# Substitutions in a minibinder against a HotDog ACOT-type domain

The starting design is a 67-residue minibinder that pairs one of its strands with a strand of its target, a HotDog ACOT-type domain-containing protein from Bacteroidota, and rests a helix on the adjoining surface. Every structure here, like every gain, loss or absence of change, is computed rather than measured.

Target sequence: MKLINKKICMGKDIGIHGNMFGGILMAWIDEAAAAFATEYCHTPNMITLKVGELLFKKPIKTGNHIRLYGEVAHLGNTSITLNIEVRKYNVYSGEEMVVCTTSITFVRIDDDGNPTGIGESIRAKHERLISEGNAAIN

Starting design: EKTFLVKVFKDGKLIVPFLLVVKSDEAAFKTLAFFDPEIAERLRKDINKPVKVEVGKFTVEVYPLSS

In silico complex, binder last:
Amino acid sequence: MKLINKKICMGKDIGIHGNMFGGILMAWIDEAAAAFATEYCHTPNMITLKVGELLFKKPIKTGNHIRLYGEVAHLGNTSITLNIEVRKYNVYSGEEMVVCTTSITFVRIDDDGNPTGIGESIRAKHERLISEGNAAIN
Amino acid sequence: EKTFLVKVFKDGKLIVPFLLVVKSDEAAFKTLAFFDPEIAERLRKDINKPVKVEVGKFTVEVYPLSS
Repeated sequence: MKLINKKICMGKDIGIHGNMFGGILMAWIDEAAAAFATEYCHTPNMITLKVGELLFKKPIKTGNHIRLYGEVAHLGNTSITLNIEVRKYNVYSGEEMVVCTTSITFVRIDDDGNPTGIGESIRAKHERLISEGNAAIN
Repeated sequence: EKTFLVKVFKDGKLIVPFLLVVKSDEAAFKTLAFFDPEIAERLRKDINKPVKVEVGKFTVEVYPLSS
């Protein structure tokens, strides 16, 4: 997975129970994932379509250093789906712990807001990247 | 498969809208409880009834969508 953003959980991000509010975390995920998706697809004209189950593993507290990681899970005709990992980063040891995972899908839109094809050049790039990854494993 | 429209507001301003798509009612309850446990509690009583909760300066609105 690729590092797509870094954050620090601040007092303004905390909910009632002293843990990071889930809505802020989702906003962080959406923003970081959108930046990745629009760069990957070479277009700013994308909207968030859907989010899968958030698998919440550990609470996030004020002062925690957070790293967001992403990878392309699927490239559809008009859409891109990313796998997202949210990790705590220990600034002393450099160790990371996964605290949340989800998937998020963006759709490319035209000027009228209708879904439109991502394009053959992006699909060719994606297929080349998959082929290179599989060759390295095999 | 269950679909919900979720809107999150901070100080009255919409900060993130999205469709939550999950495989089961229990997955919906676990995910939505991450925002506020009361959302999951109300949906356990009636999965098709919209929920609005206020958590400090945040508001979460959940709209179940029919398939």

Residues belong to the binder unless identified as the target's. In the second strand, L19 and V21 form backbone hydrogen bonds with target V51, while F18 lies against target M26 and V51. In the helix, T31 hydrogen-bonds to the backbone of target L54, F34 meets target G22, L25 and F56, and F35 covers target G22, G23 and M26. V8, V55 and F58 gather around target F21, and the loop residue V16 sits beside target M26, A27 and D30.

## The helix and the paired strand

Round 1 introduces F34I/F35W/F58Y, which is predicted to weaken binding. Isoleucine removes the ring next to target L25 and F56, tryptophan adds bulk over target G22 and G23, and tyrosine adds a hydroxyl near target F21 and I24. The variant cannot be placed reliably, so a poorer fit of the helix is only an inference. The starting design remains the current lead.

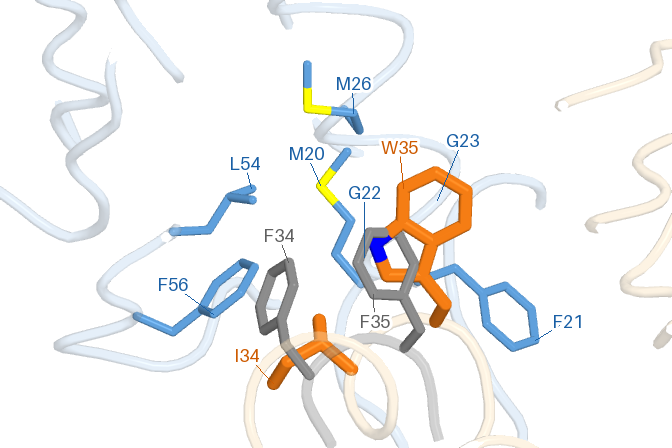
F35W and F34I near target G22, G23, M26 and F56, with old side chains in gray, new ones in orange and target residues in blue. Only one of the repeated predictions is pictured each time, with dashes for its possible hydrogen bonds; some don't hold up in repeat predictions, and the text doesn't count them.

In round 2, K30H/F35Y/V55M gives a poorer predicted binder. K30 only grazes target E53, whereas F35 covers the target glycines and V55, in the third strand, touches target I16 and F21. Glycine lets a ring approach the backbone closely, perhaps leaving little room for a hydroxyl, but there is no dependable model of the new contacts.

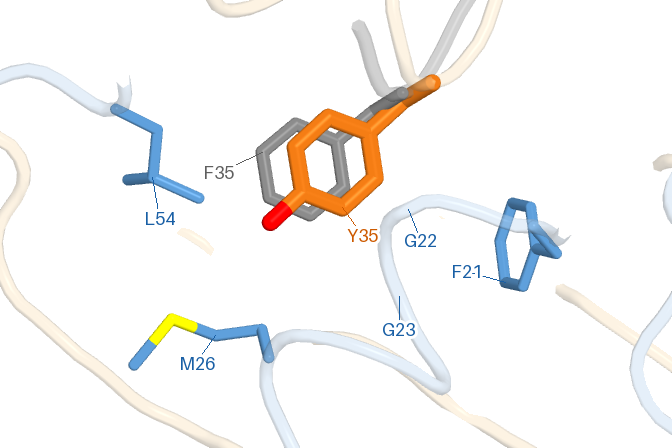
F35Y beside target F21, G22, G23 and M26.

With L19W/T31Y/K57Y in round 3, predicted binding is reduced. Tyrosine is probably too long to reproduce the hydrogen bond from T31 to target L54. Large rings also replace L19, which rests on target L49 and K50, and the loop residue K57, which brushes target K12. Their placement is uncertain, and their effects cannot be separated.

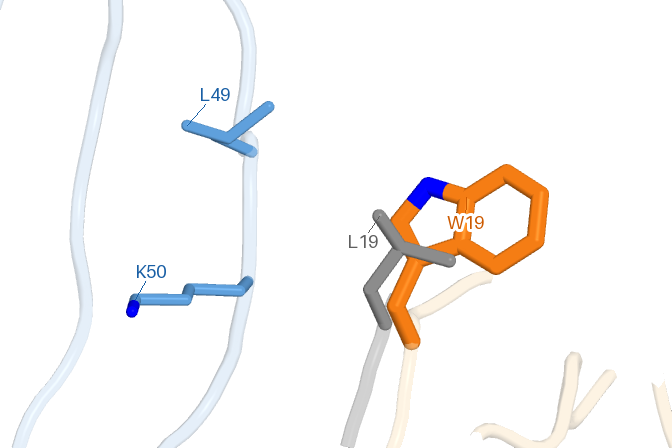
L19W alongside target L49 and K50.

Round 4, L19A/F34S/F35Y, is expected to reduce affinity. Alanine and serine strip away nonpolar surface that meets target L49 and K50 at the strand and target L25 and F56 at the helix. Lost packing is a plausible cause, although no clear binding mode emerges.

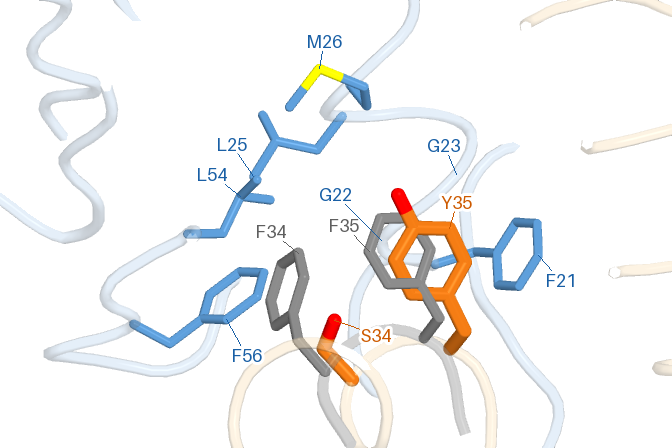
F35Y and F34S facing target G22, G23, L25, M26 and F56.

The L19K/F35I/K57L variant of round 5 is a poorer predicted binder. A branched side chain replaces the flat ring over target G22 and G23, and lysine at position 19 could be repelled by target K50. Both explanations are tentative because the complex is not modelled with confidence.

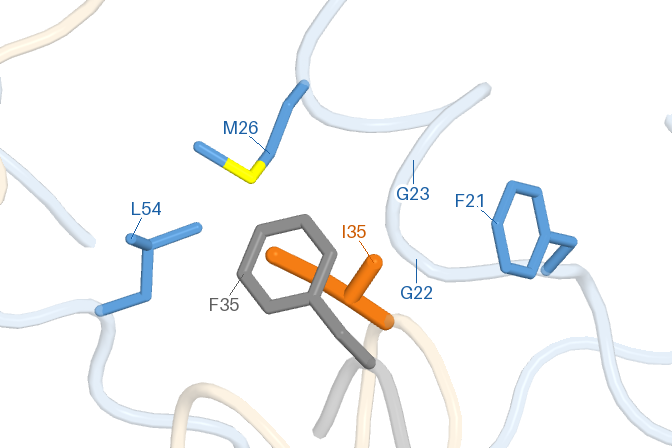
F35I next to target G22, G23 and M26.

Round 6 tests L19W/F34V/F58W, and predicted binding is reduced. Valine shortens the reach toward target L25 and F56, while the tryptophans need more room beside target K50 and F21. No reliable arrangement is available to distinguish these effects, and the starting design is still the current lead.

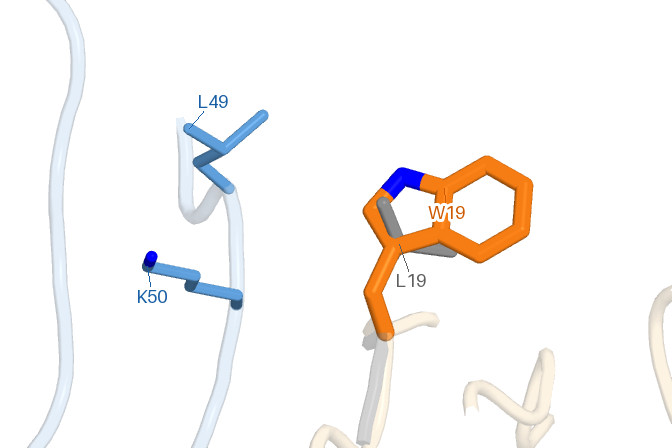
L19W with target L49 and K50.

## Around target F21, D30 and F56

In round 7, L5E/V51Q/F58Y leaves predicted binding essentially unchanged. Binder positions 5 and 51 make no persistent target contact before or after, and Y58, in the fourth strand, keeps the packing on target F21 and I24. L19 loses touch with target L49. The apparent tolerance of tyrosine suggests that the helix substitutions account for round 1. This variant is not carried forward.

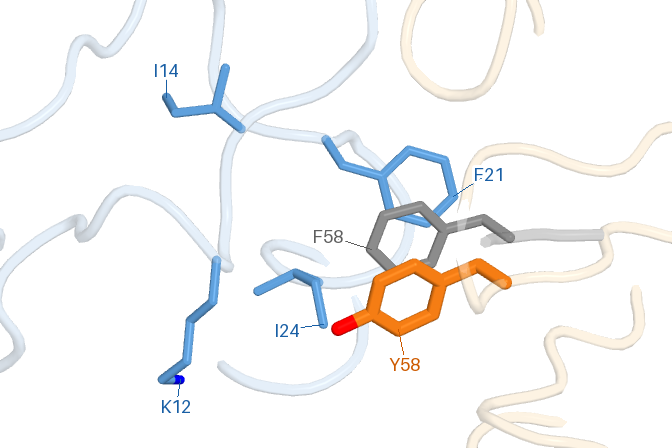
F58Y among target K12, I14, F21 and I24.

Round 8 introduces V8S/V16K/F34W, which is predicted to strengthen binding greatly. Where valine offers only a nonpolar surface to target D30, K16 forms a salt bridge. W34 keeps the contacts with target L25 and F56, extends its larger ring to target L54 and C100, and makes a backbone hydrogen bond with target G22. S8 stays against target F21 but leaves target G23.

Elsewhere, F35 gains target F21, P37 gains target I16 and V55 gains target G15, while L19 loses target L49. Charge pairing and fuller occupation of a hydrophobic site are likely contributors, though no substitution is isolated. The variant becomes the current lead, with all three retained.

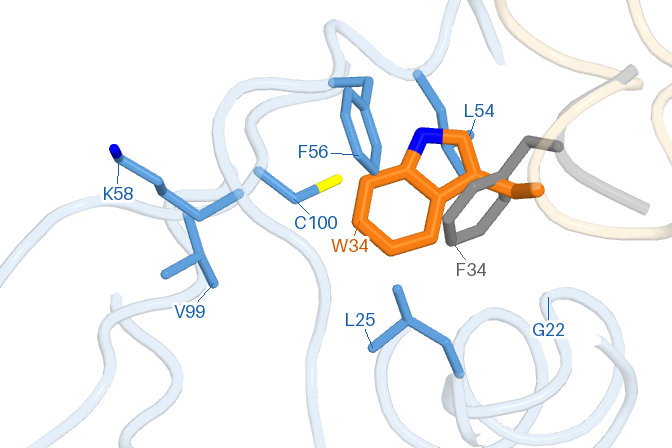
F34W surrounded by target G22, L25, L54, F56 and C100.

## The periphery of the helix

With K23E/D25E/L32M in round 9, predicted binding is improved. These positions, in the helix and the loop before it, have no lasting contact with the target in either form, so their own contacts do not explain the gain. The effect may be indirect: W34 now reaches target I60 and hydrogen-bonds to the backbone of target L54, and K57 hydrogen-bonds to the backbone of target G11, while P37 leaves target I16. This variant is the current lead from which the next round starts.

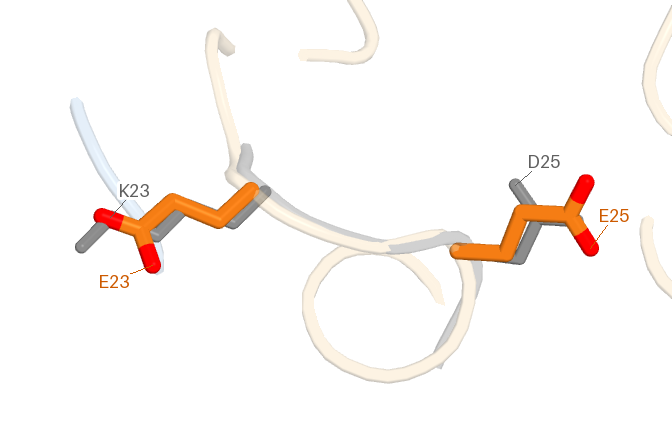
K23E and D25E, with no target residue near enough to be drawn.

## The aromatic contacts

Round 10, I15H/A33Y/F58N, is expected to reduce affinity sharply. In the current lead, F58 spans target D13, I14, G15, F21 and I24, a surface that a small polar asparagine is unlikely to cover. Tyrosine may also crowd target F56, where A33 sits, whereas I15 only skims target G23 and I24. The variant's own position on the target is unresolved.

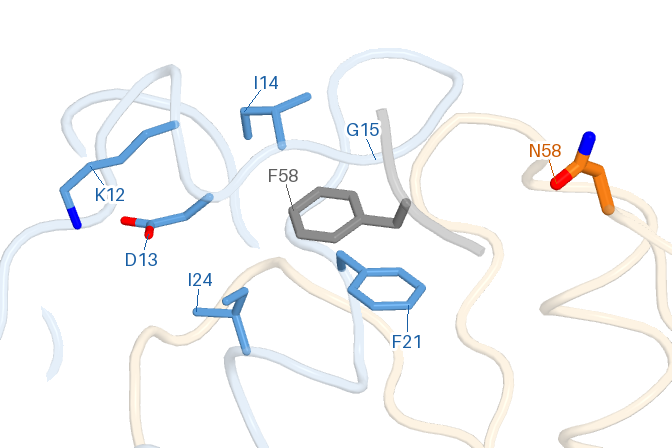
F58N laid onto the earlier design's pose, near target D13, I14, G15, F21 and I24.

In round 11, K16V/W34F/K57N yields a far poorer predicted binder. V16 still touches target D30 but cannot form the salt bridge. F34 lies against target G22, L25 and F56, without the tryptophan's hydrogen bonds or its reach to target L54, I60 and C100. N57 gives up target G11 and K12, and nearby V55 and F58 lose their contacts along target D13 to G15. The result supports the reading of round 8, although the change at position 57 may share responsibility.

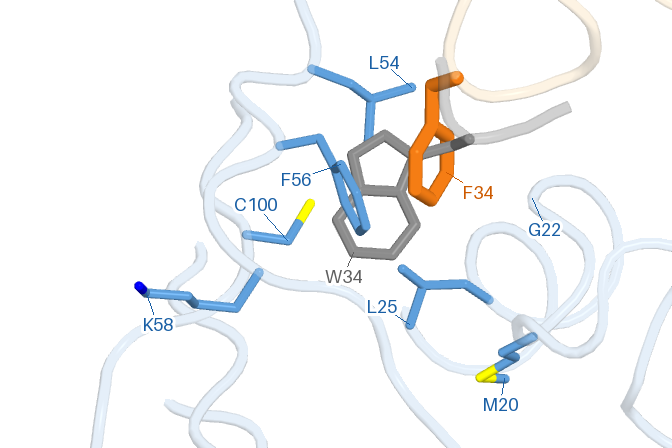
W34F beside target G22, L25, L54, F56 and C100.

Round 12 combines I15N/V22Y/W34V, and predicted binding is greatly reduced. Valine has neither the reach of tryptophan nor a side-chain donor for the backbone of target L54. Tyrosine adds bulk where V22 meets target E53, and position 15 turns polar. With no trustworthy pose, loss of the indole ring is a likely but unproven cause.

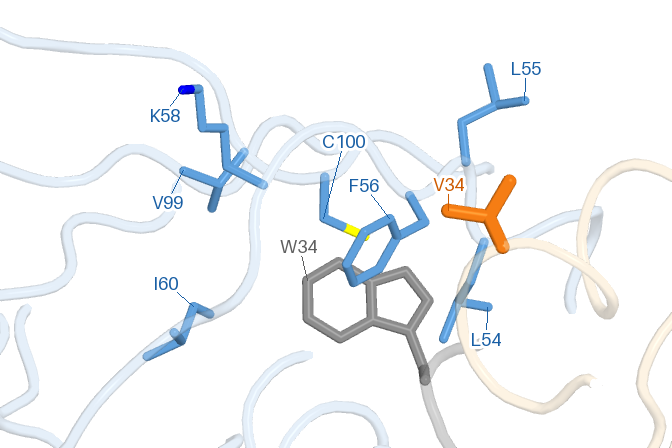
W34V superimposed on the earlier design's pose, with target L54, F56, I60 and C100.

The substitutions of round 13, S8F/W34R/F58W, are predicted to weaken binding severely. Arginine can donate hydrogen bonds, but it would bring a charge into the largely nonpolar site that W34 occupies. The enlarged side chains at positions 8 and 58 might also compete for space around target F21. The new contacts cannot be assigned reliably.

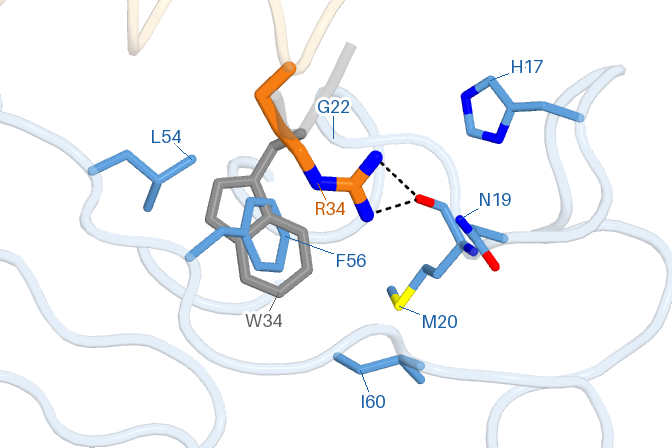
W34R near target M20, G22, L54, F56 and I60.

## Target G11 to I16 and the binder's loops

Round 14 tests F35A/V55E/F58W, a much poorer predicted binder. Alanine removes the ring covering target F21, G22 and G23, glutamate puts a charge where valine meets target G15, I16 and F21, and position 58 grows. All three could disturb the packing around target F21, though the modelling settles on no convincing complex.

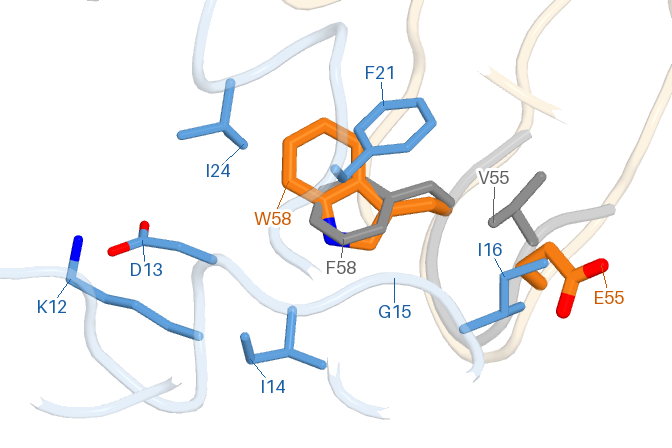
F58W and V55E overlaid on the earlier design's pose, beside target I14, G15, I16, F21 and I24.

In round 15, K10W/K57E/F58Y is expected to reduce affinity substantially. Glutamate cannot donate the hydrogen bond that K57 makes to target G11, and tryptophan adds bulk where K10 only just reaches target K12. Since F58Y appears tolerated in round 7, suspicion falls on the other two, but that comparison involves a different background and the pose here is uncertain.

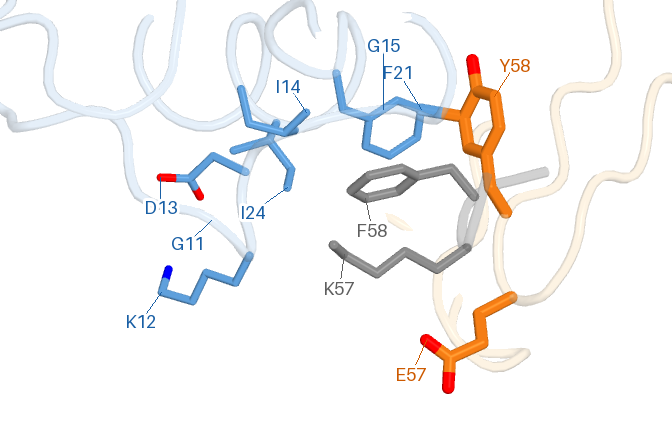
F58Y and K57E with target G11, K12, D13, F21 and I24.

With S8V/K16V/K57N in round 16, predicted binding is strongly reduced. The variant restores the starting valines, removing the partner of target D30, and shortens the side chain that reaches target G11. It has no well-defined placement despite keeping W34, which suggests that the tryptophan alone is insufficient. K16V and K57N also occur together in round 11, so one or both lysines probably matter.

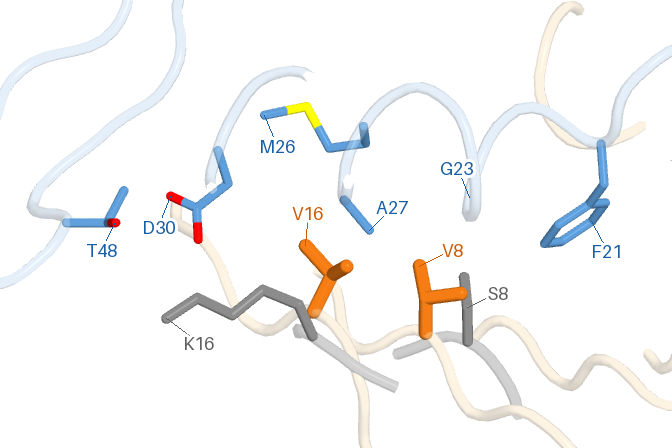
K16V and S8V near target F21, G23, M26 and D30.

Round 17 introduces K10D/V22A/V55Y, which is predicted to weaken binding by a wide margin. Y55 keeps target I16 but loses target G15 and F21, A22 scarcely reaches target E53, and position 10 trades a faint contact with target K12 for one with target I24. New hydrogen bonds join K16 to target T48, and the backbones of V21 and E23 to target E53. W34, however, loses its hydrogen bonds to target G22 and L54 and its packing on the latter. The binder seems to shift toward the paired strand at the expense of the helix.

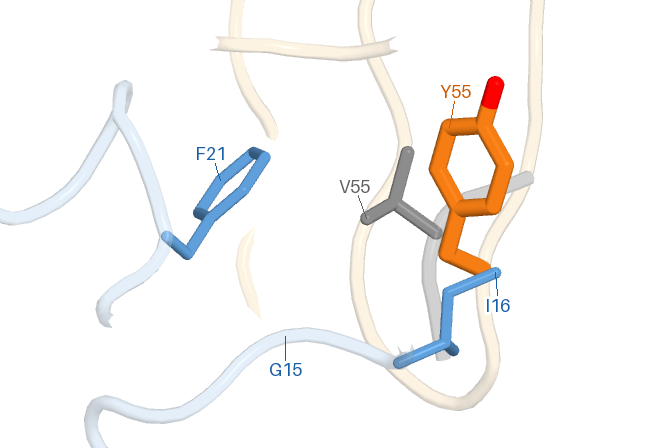
V55Y facing target G15, I16 and F21.

## The interface as a whole

The best design is that of round 9, which carries V8S/V16K/K23E/D25E/L32M/F34W. It is a far better predicted binder than the starting design, and its interface is modelled with confidence.

Final design: EKTFLVKSFKDGKLIKPFLLVVESEEAAFKTMAWFDPEIAERLRKDINKPVKVEVGKFTVEVYPLSS

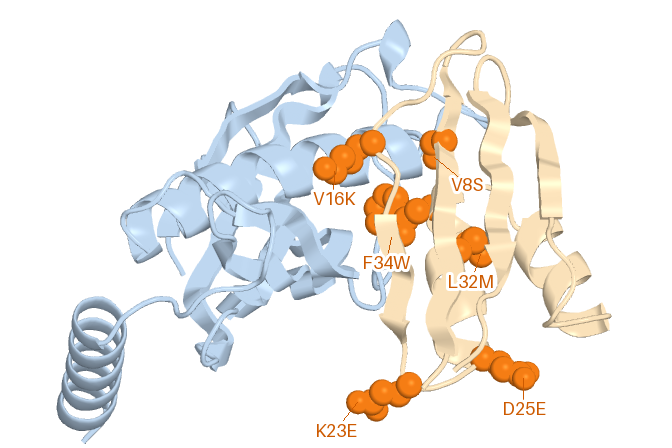
The whole final complex, with the target in pale blue, the binder in pale orange and side chains that differ from the start as orange spheres.

The predictions favor a binder that pairs its backbone at positions 19 and 21 with target V51, keeps a short hydrogen-bonding residue such as T31 beside target L54, and sets a tryptophan at position 34 among target L25, L54, F56, I60 and C100. Around target F21, they favor phenylalanines at 35 and 58 and a compact nonpolar residue at 55, with serine accommodated at 8. At the margins, they favor lysines at 16 and 57, facing target D30 and the backbone of target G11. E23, E25 and M32 appear to help as a group, without steady contacts of their own.

Because the substitutions come in combinations, the preference at any single position remains an inference. Within that limit, the predictions argue against a smaller or charged residue at 34, replacing the phenylalanine at 35, bulk or charge at 55, asparagine or tryptophan at 58, and giving up the lysines at 16 and 57.